# Minibinder substitutions against a Chromatiaceae Sel1 repeat-containing protein

Target sequence: MHLISLNTASALTGIAKRTLWRYIQDGRLKTACDLSGAKTHVELTDALALNATQLTSEQISLALAADSGDAIAQCELALWLLDCQRLTLARDWFAQSARSGYPDAMCWLARAYLTGEGVELNLETGVQWLDKAAHKGHPLGQALHQFLHSPTGQELLHAQNQTALNQALDDLERHVILNTLNEMADTAST

Starting binder: MTEKSLRRRIYQVVIAWQYAKNVGDKEEADFYLALFKEKKRKVLKNPKLKKYYLKMREEFKEVAQ

Predicted starting complex, target first:
Amino acid sequence: MHLISLNTASALTGIAKRTLWRYIQDGRLKTACDLSGAKTHVELTDALALNATQLTSEQISLALAADSGDAIAQCELALWLLDCQRLTLARDWFAQSARSGYPDAMCWLARAYLTGEGVELNLETGVQWLDKAAHKGHPLGQALHQFLHSPTGQELLHAQNQTALNQALDDLERHVILNTLNEMADTAST
Amino acid sequence: MTEKSLRRRIYQVVIAWQYAKNVGDKEEADFYLALFKEKKRKVLKNPKLKKYYLKMREEFKEVAQ
């Protein structure tokens, strides 16, 4: 028996949170009393049964860890939601992970604000999250931070040419990741 | 799994490895290196995913100066 929040149930089933509330009101989905009173919880298998959602044991373990506040698991769940094209939900889970201090999630959240993907565009907020990731030593965060605080990066931010900014961020990210992947792959050769 | 999804998963592990190295956490870096080896092994056994992975490796040659 696993109790999960409605946010987690919505992420796993694809059922909108408002619809889950309607099912609760109609008696189709039972709630469990949260003794702290903080959030409404439902039983995992009851939620999955609403639309016959099938999850692997690995996906269930990930969901339970994310629901309990594991920042790395929250970031992983967010990535899974991206794969499912659920951008707003993915951003929300990145935000939970980033608030818990996970630097990888800070970079994903920064990118969302800098591009307006899944959230209203906010360049200032995006740069602030990127600065936090860079301060923690995140390699992509450091590269993007260095670029955006350069004269060229500042020009792009002030020009408000979103297409040019997005392209520059994509190019830098690709360069950093591909170089790192090559280094890692060479180290892993056996 | 799509090519885009595979890229995200590989990027996540690669960046986590580099981060662990940057902060001097050797044990964590070893964990992500092992995780990369396991993911690579599984990817290379699947012909569709292998094609996506090899495409990414060819891109390194284009980025290298």

All structures and outcomes here are computed predictions, with no experimental check.

## F to Y at position 36

Binder F36, in helix 2, rests against target L181, M184 and A188. Our calculations indicate that tyrosine is neutral toward complex formation, so the starting design remains the baseline. Y36 loses A188 but keeps L181 and M184, suggesting that either aromatic ring suits this nonpolar patch.

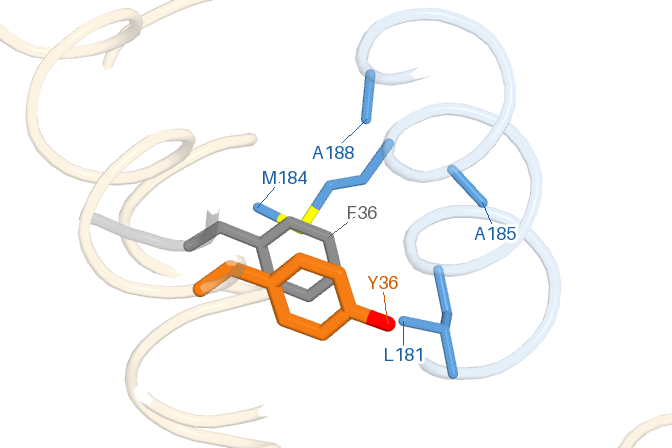
F to Y at position 36 near target L181, M184 and A188, with the old side chain gray, the new one orange and target residues blue. Only one of the repeated predictions is pictured each time, with dashes for its possible hydrogen bonds; the text counts only contacts that most of the models share.

## R to N at position 8

In binder helix 1, R8 lies against target L82 and W108 and forms a salt bridge with D83. The asparagine form is predicted to grip just as tightly, and the baseline stays. N8 retains only W108. A new salt bridge from binder E59 to target R174 may offset the loss.

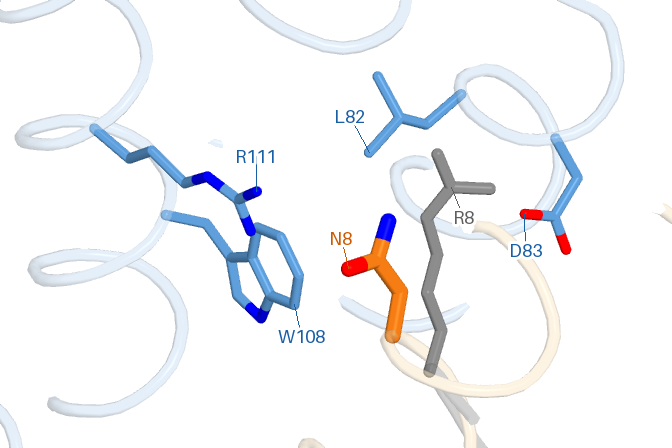
R to N at position 8, with target L82, D83 and W108.

## R to V at position 9

Neighboring binder R9 touches target L79 and pairs with D83. For the valine variant, we expect binding on par with the baseline, which is retained. V9 makes no lasting target contact, so the arginine appears dispensable at this stage.

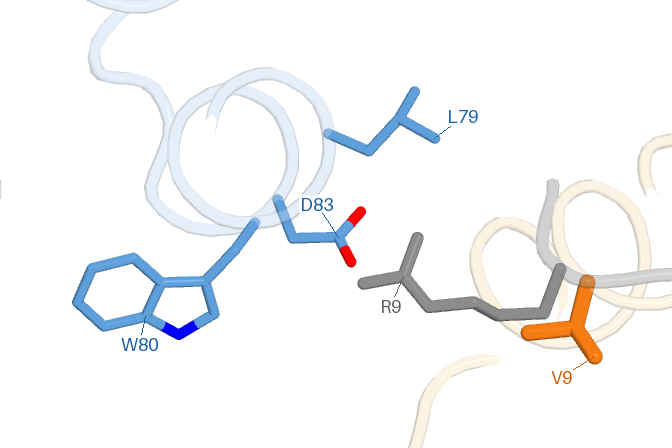
R to V at position 9, with target L79, W80 and D83.

## Q to K at position 18

Binder Q18, further along helix 1, sits against target P139 and T180. Next to the baseline, the lysine variant is predicted to bind far better, and it becomes the new baseline. K18 keeps these contacts and adds a salt bridge to target E183. Its long aliphatic stem probably preserves the packing while its charged tip reaches the acid.

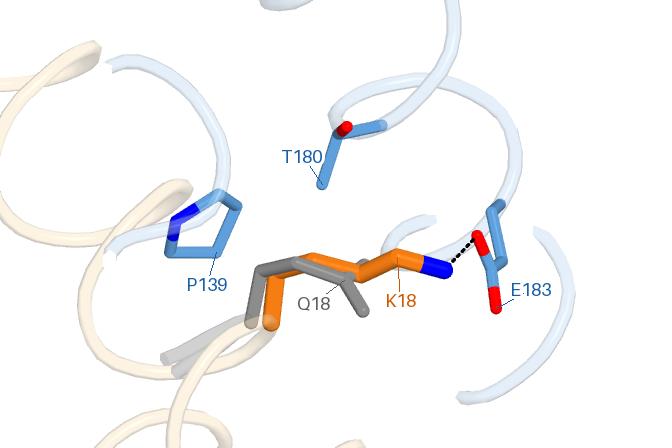
Q to K at position 18, with target P139, T180 and E183.

## S to E at position 5

Binder S5, early in helix 1, hydrogen-bonds to target D83. The computed effect of glutamate on binding is a reduction, so the substitution is dropped. E5 only grazes D83, and binder Q12 loses target L79. Replacing a hydrogen-bond donor with a negative charge beside an aspartate likely causes repulsion.

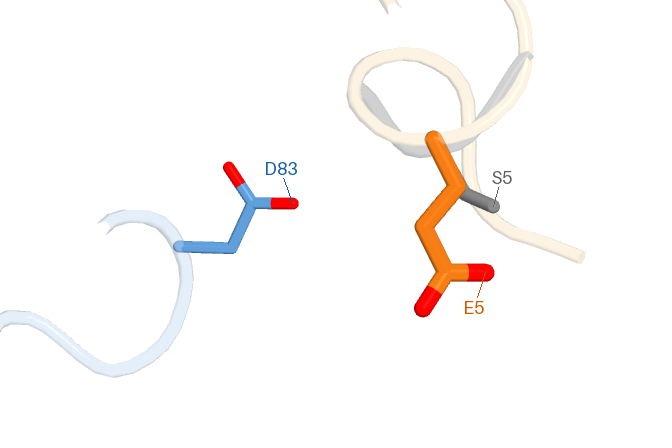
S to E at position 5 near target D83, with the old binder overlaid on the new pose.

## W to L at position 17

Binder W17, in helix 1, covers target T180, E183 and M184. Per the model, binding with leucine moves sharply downward, and the baseline stands. The variant cannot be placed reliably on the target, so there are no contacts to explain the drop.

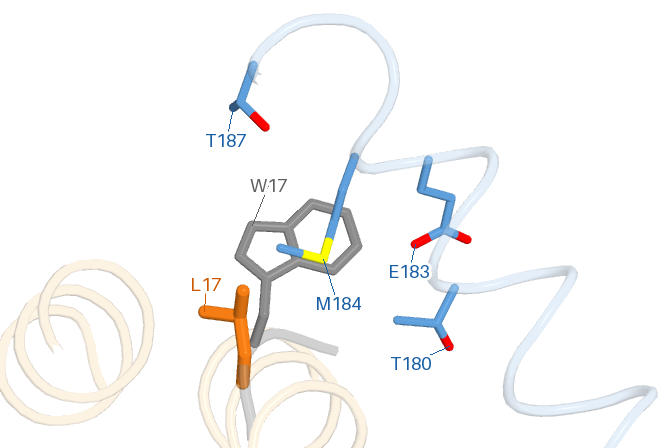
W to L at position 17, with target T180, E183 and M184.

## Y to V at position 19

Binder Y19, in helix 1, hydrogen-bonds to the backbone of target K136 and lies along G137, H138 and P139. Our calculations indicate that valine disfavors complex formation, and it is not kept. V19 reaches only H138, and despite some gains elsewhere, binder R9 loses its bridge to target D83. Valine is probably too short to span this loop, and it has no hydroxyl to offer.

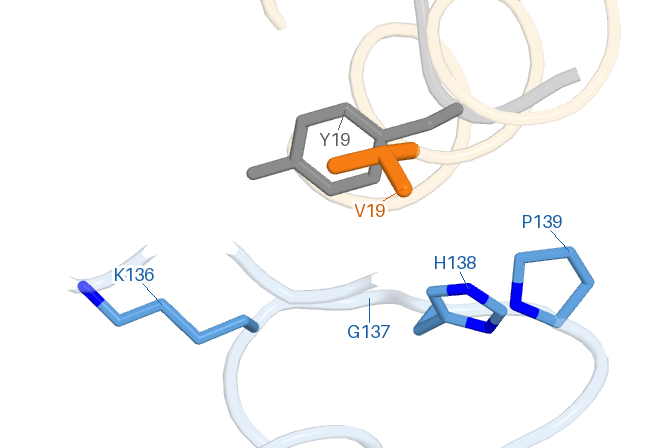
Y to V at position 19, with target K136 through P139.

## I to E at position 10

Binder I10, in helix 1, has no persistent target contact. The glutamate form is predicted to grip far less tightly, leaving the baseline unchanged. E10 brushes target L181, while binder R8 loses target L82 and binder R9 loses its bridge to target D83. A charge near this nonpolar surface may be costly to bury, or may disturb the binder's own packing.

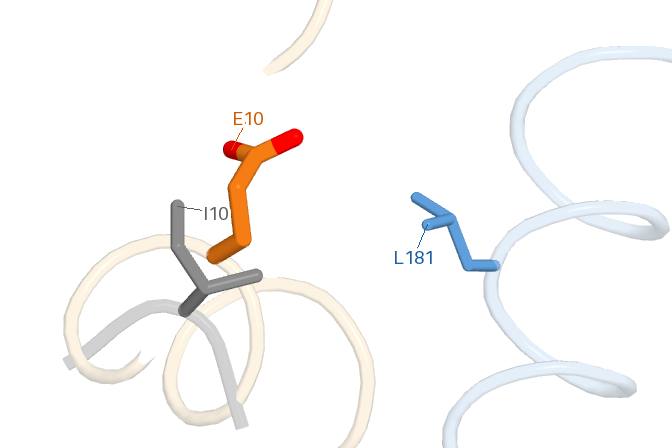
I to E at position 10, with target L181.

## V to G at position 63

Binder V63, late in helix 3, only skims target R174 and H175. For the glycine variant, we expect binding to match the baseline, which stays in place. G63 makes no stable contact, but there seems to be little to lose in this pose.

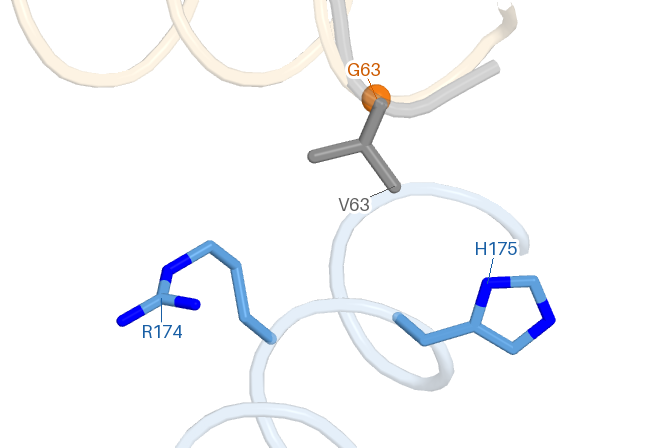
V to G at position 63, with target R174 and H175.

## I to V at position 15

Binder I15, midway along helix 1, fits against target H138 and I177. Next to the baseline, the valine variant is predicted to bind worse and is set aside. V15 touches H138 and P139 but misses I177, suggesting that isoleucine's extra carbon supplies useful hydrophobic contact.

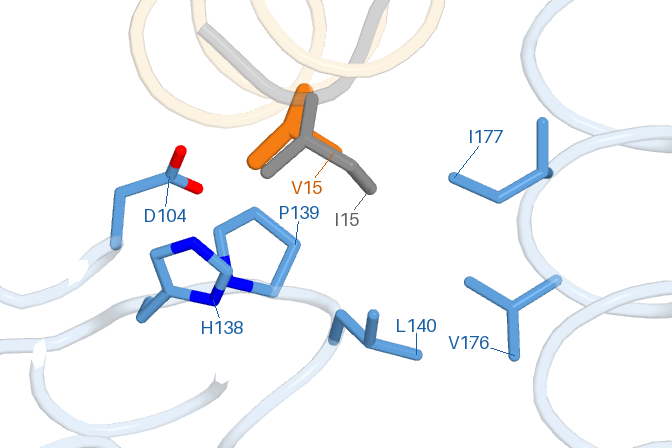
I to V at position 15, with target H138, P139 and I177.

## I to Y at position 15

This variant puts a ring in place of binder I15, again starting from its contacts with target H138 and I177. The computed effect on binding is a reduction, so isoleucine stays. Y15 meets target H138, L140 and V176 but not I177. Binder M1 and T2 now reach target D83, while binder R8 loses it. The ring may be too bulky to let the helix sit as before.

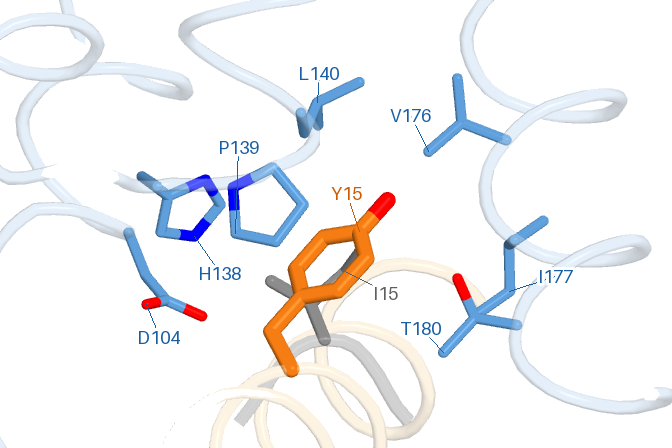
I to Y at position 15, with target H138, L140, V176 and I177.

## V to Q at position 23

Binder V23, at the end of helix 1, makes no regular target contact. Per the model, binding with glutamine moves strongly upward, and this variant, carrying K18 and Q23, becomes the baseline. Q23 itself touches target K136 only lightly. Farther away, binder E62 gains a salt bridge to target R174, and binder V63 gains a backbone hydrogen bond to target H175. Better seating of helix 3 may account for the gain, though the contacts do not show how Q23 causes it.

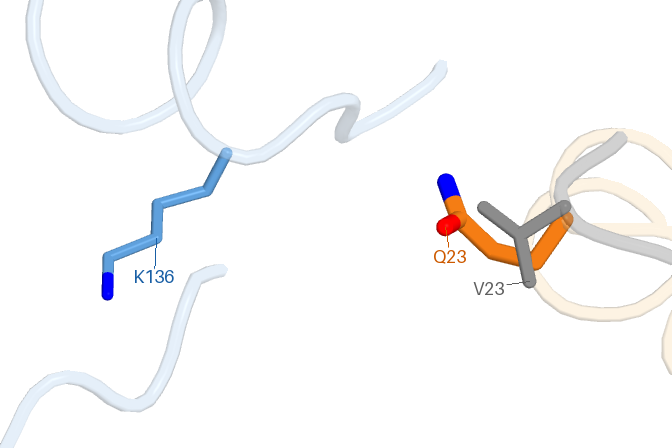
V to Q at position 23, with target K136.

## I to G at position 15

Binder I15 now contacts target H138, P139 and I177. Our calculations indicate that glycine disfavors complex formation, and the baseline holds. G15 makes only faint contact with target P139 and T180, the pose shifts, and binder K4 approaches the like-charged target R111. As with valine and tyrosine, I177 is lost, which points to isoleucine's particular fit.

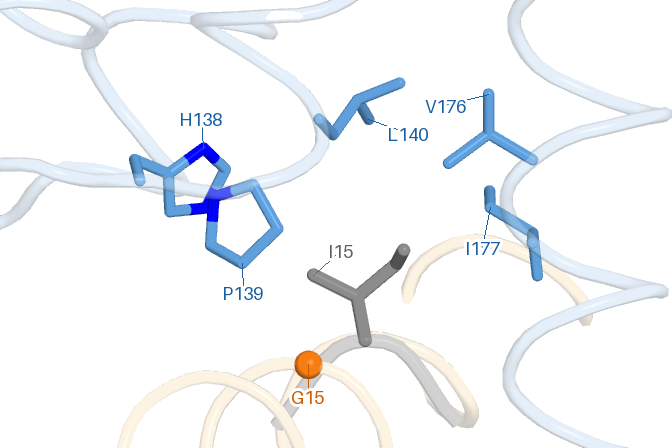
I to G at position 15, with target H138, P139 and I177.

## W to N at position 17

Binder W17 still spans target T180, E183 and M184. The asparagine form is predicted to grip about as tightly, and the baseline keeps tryptophan. N17 holds only M184, and binder E62 loses its bridge to target R174. A new bridge from binder K40 to target D186 may compensate. Leucine fared much worse on an earlier baseline, so loss of the large ring alone cannot explain both outcomes.

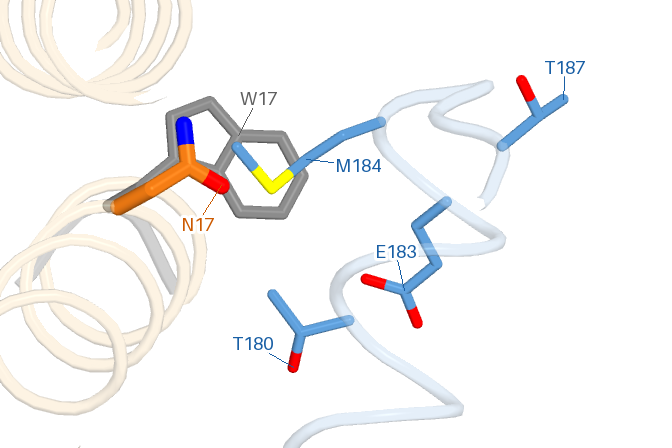
W to N at position 17, with target T180, E183 and M184.

## Y to I at position 11

Binder Y11, in helix 1, leans on target E173 and I177. For the isoleucine variant, we expect weaker binding than the baseline's, so it is not carried forward. I11 keeps only I177. Binder R7 comes close to target R174, a like charge, and binder E62 loses its bridge to that arginine. Tyrosine's reach may help hold this region in register.

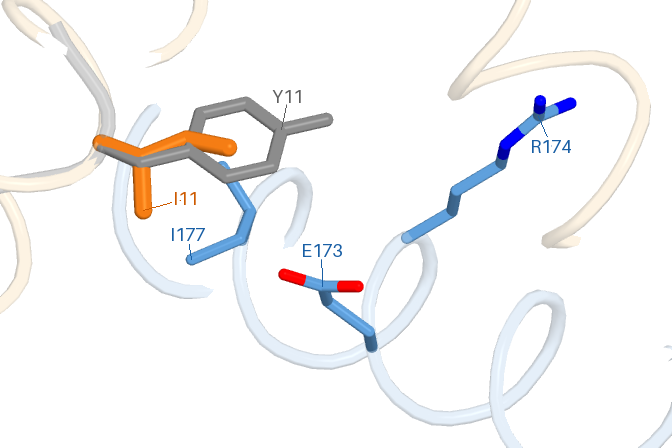
Y to I at position 11, with target E173, R174 and I177.

## K to Q at position 18

Binder K18 lies against target P139 and T180 and pairs with E183. Next to the baseline, the variant that restores glutamine is predicted to bind far worse, so lysine remains. Q18 keeps the packing but loses the salt bridge, and binder V14 slips off target I177 and M184. Together with the forward substitution, this suggests that the charge pair anchors helix 1.

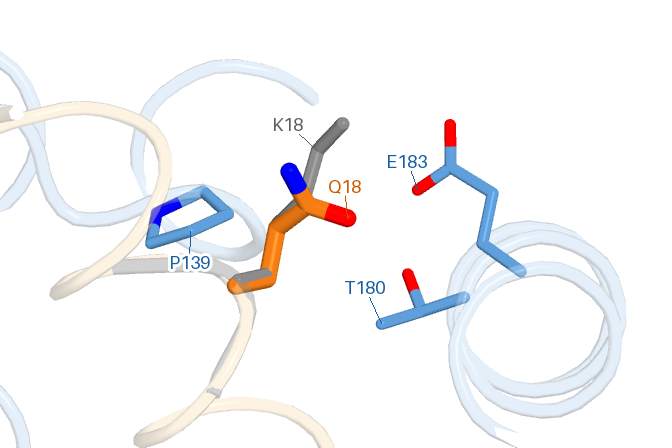
K to Q at position 18, with target P139, T180 and E183.

## V to G at position 63, with Q23 present

Binder V63 now nestles against target D171 and R174, and its backbone hydrogen-bonds to H175. The computed effect of glycine on binding is a reduction, and valine is retained. G63 loses these contacts, and binder E62 loses its bridge to target R174. The same substitution was neutral earlier, so it probably costs something only once this helix end is engaged.

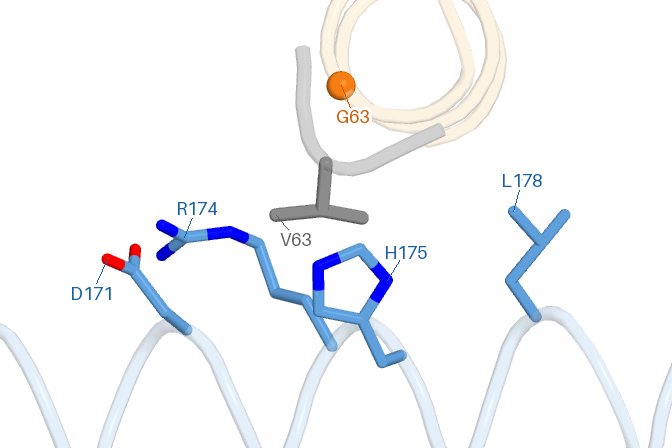
V to G at position 63, with target D171, R174 and H175.

## R to L at position 9

Binder R9 now forms salt bridges with target E76 and D83 and touches L79. Per the model, binding with leucine moves downward, and the baseline is kept. L9 has no sustained target contact, and the links from binder S5 to target D83 and binder E62 to target R174 disappear. Valine was tolerated before R9 reached E76, so the arginine may matter more in this pose, although the replacements also differ.

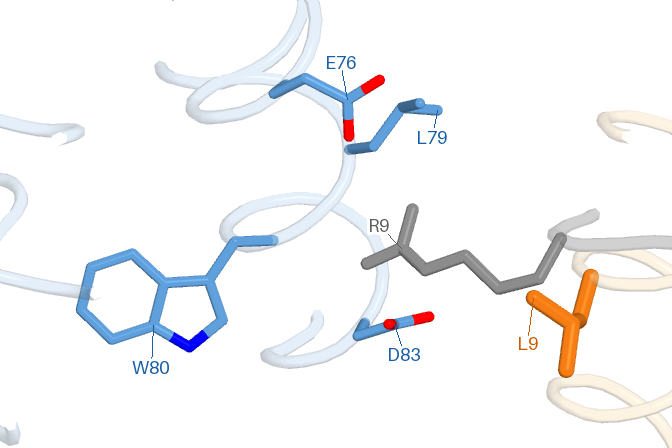
R to L at position 9, with target E76, L79 and D83.

## Final design

The best design combines Q to K at position 18 with V to Q at position 23. It is predicted to bind far better than the start, with a confidently modelled interface.

Final binder: MTEKSLRRRIYQVVIAWKYAKNQGDKEEADFYLALFKEKKRKVLKNPKLKKYYLKMREEFKEVAQ

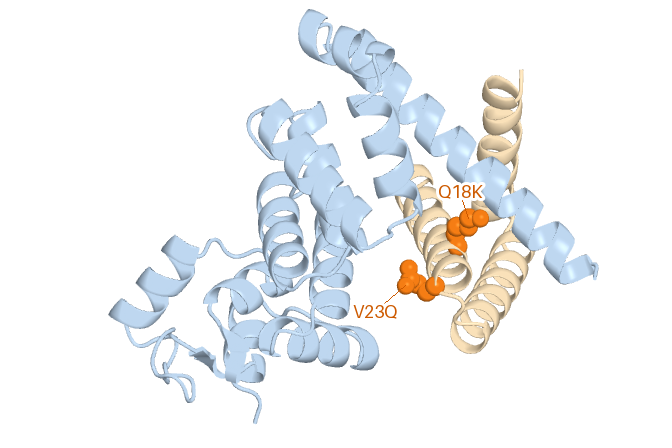
The final complex, with the target pale blue, the binder pale orange and the substituted side chains as orange spheres.

## What the target wants from a binder

The predictions favor a nonpolar center flanked by complementary charges. Binder V14, F36 and F60 cover the target surface around L181, and position 36 accepts either phenylalanine or tyrosine. Position 15 prefers isoleucine against target H138 and I177 over the smaller and larger residues tried. Tyrosines suit position 11, beside target E173, and position 19, along the loop following target K136.

The clearest charge preference is lysine at position 18, facing target E183. Glutamine at position 23 is strongly favored, apparently indirectly. With it present, the predictions also favor R9 by target E76 and D83, and V63 by target R174 and H175.

The predictions argue against glutamate at binder positions 5 and 10 and leucine at position 17. Asparagine is tolerated at positions 8 and 17, but such tolerance can depend on the baseline, as glycine at position 63 shows.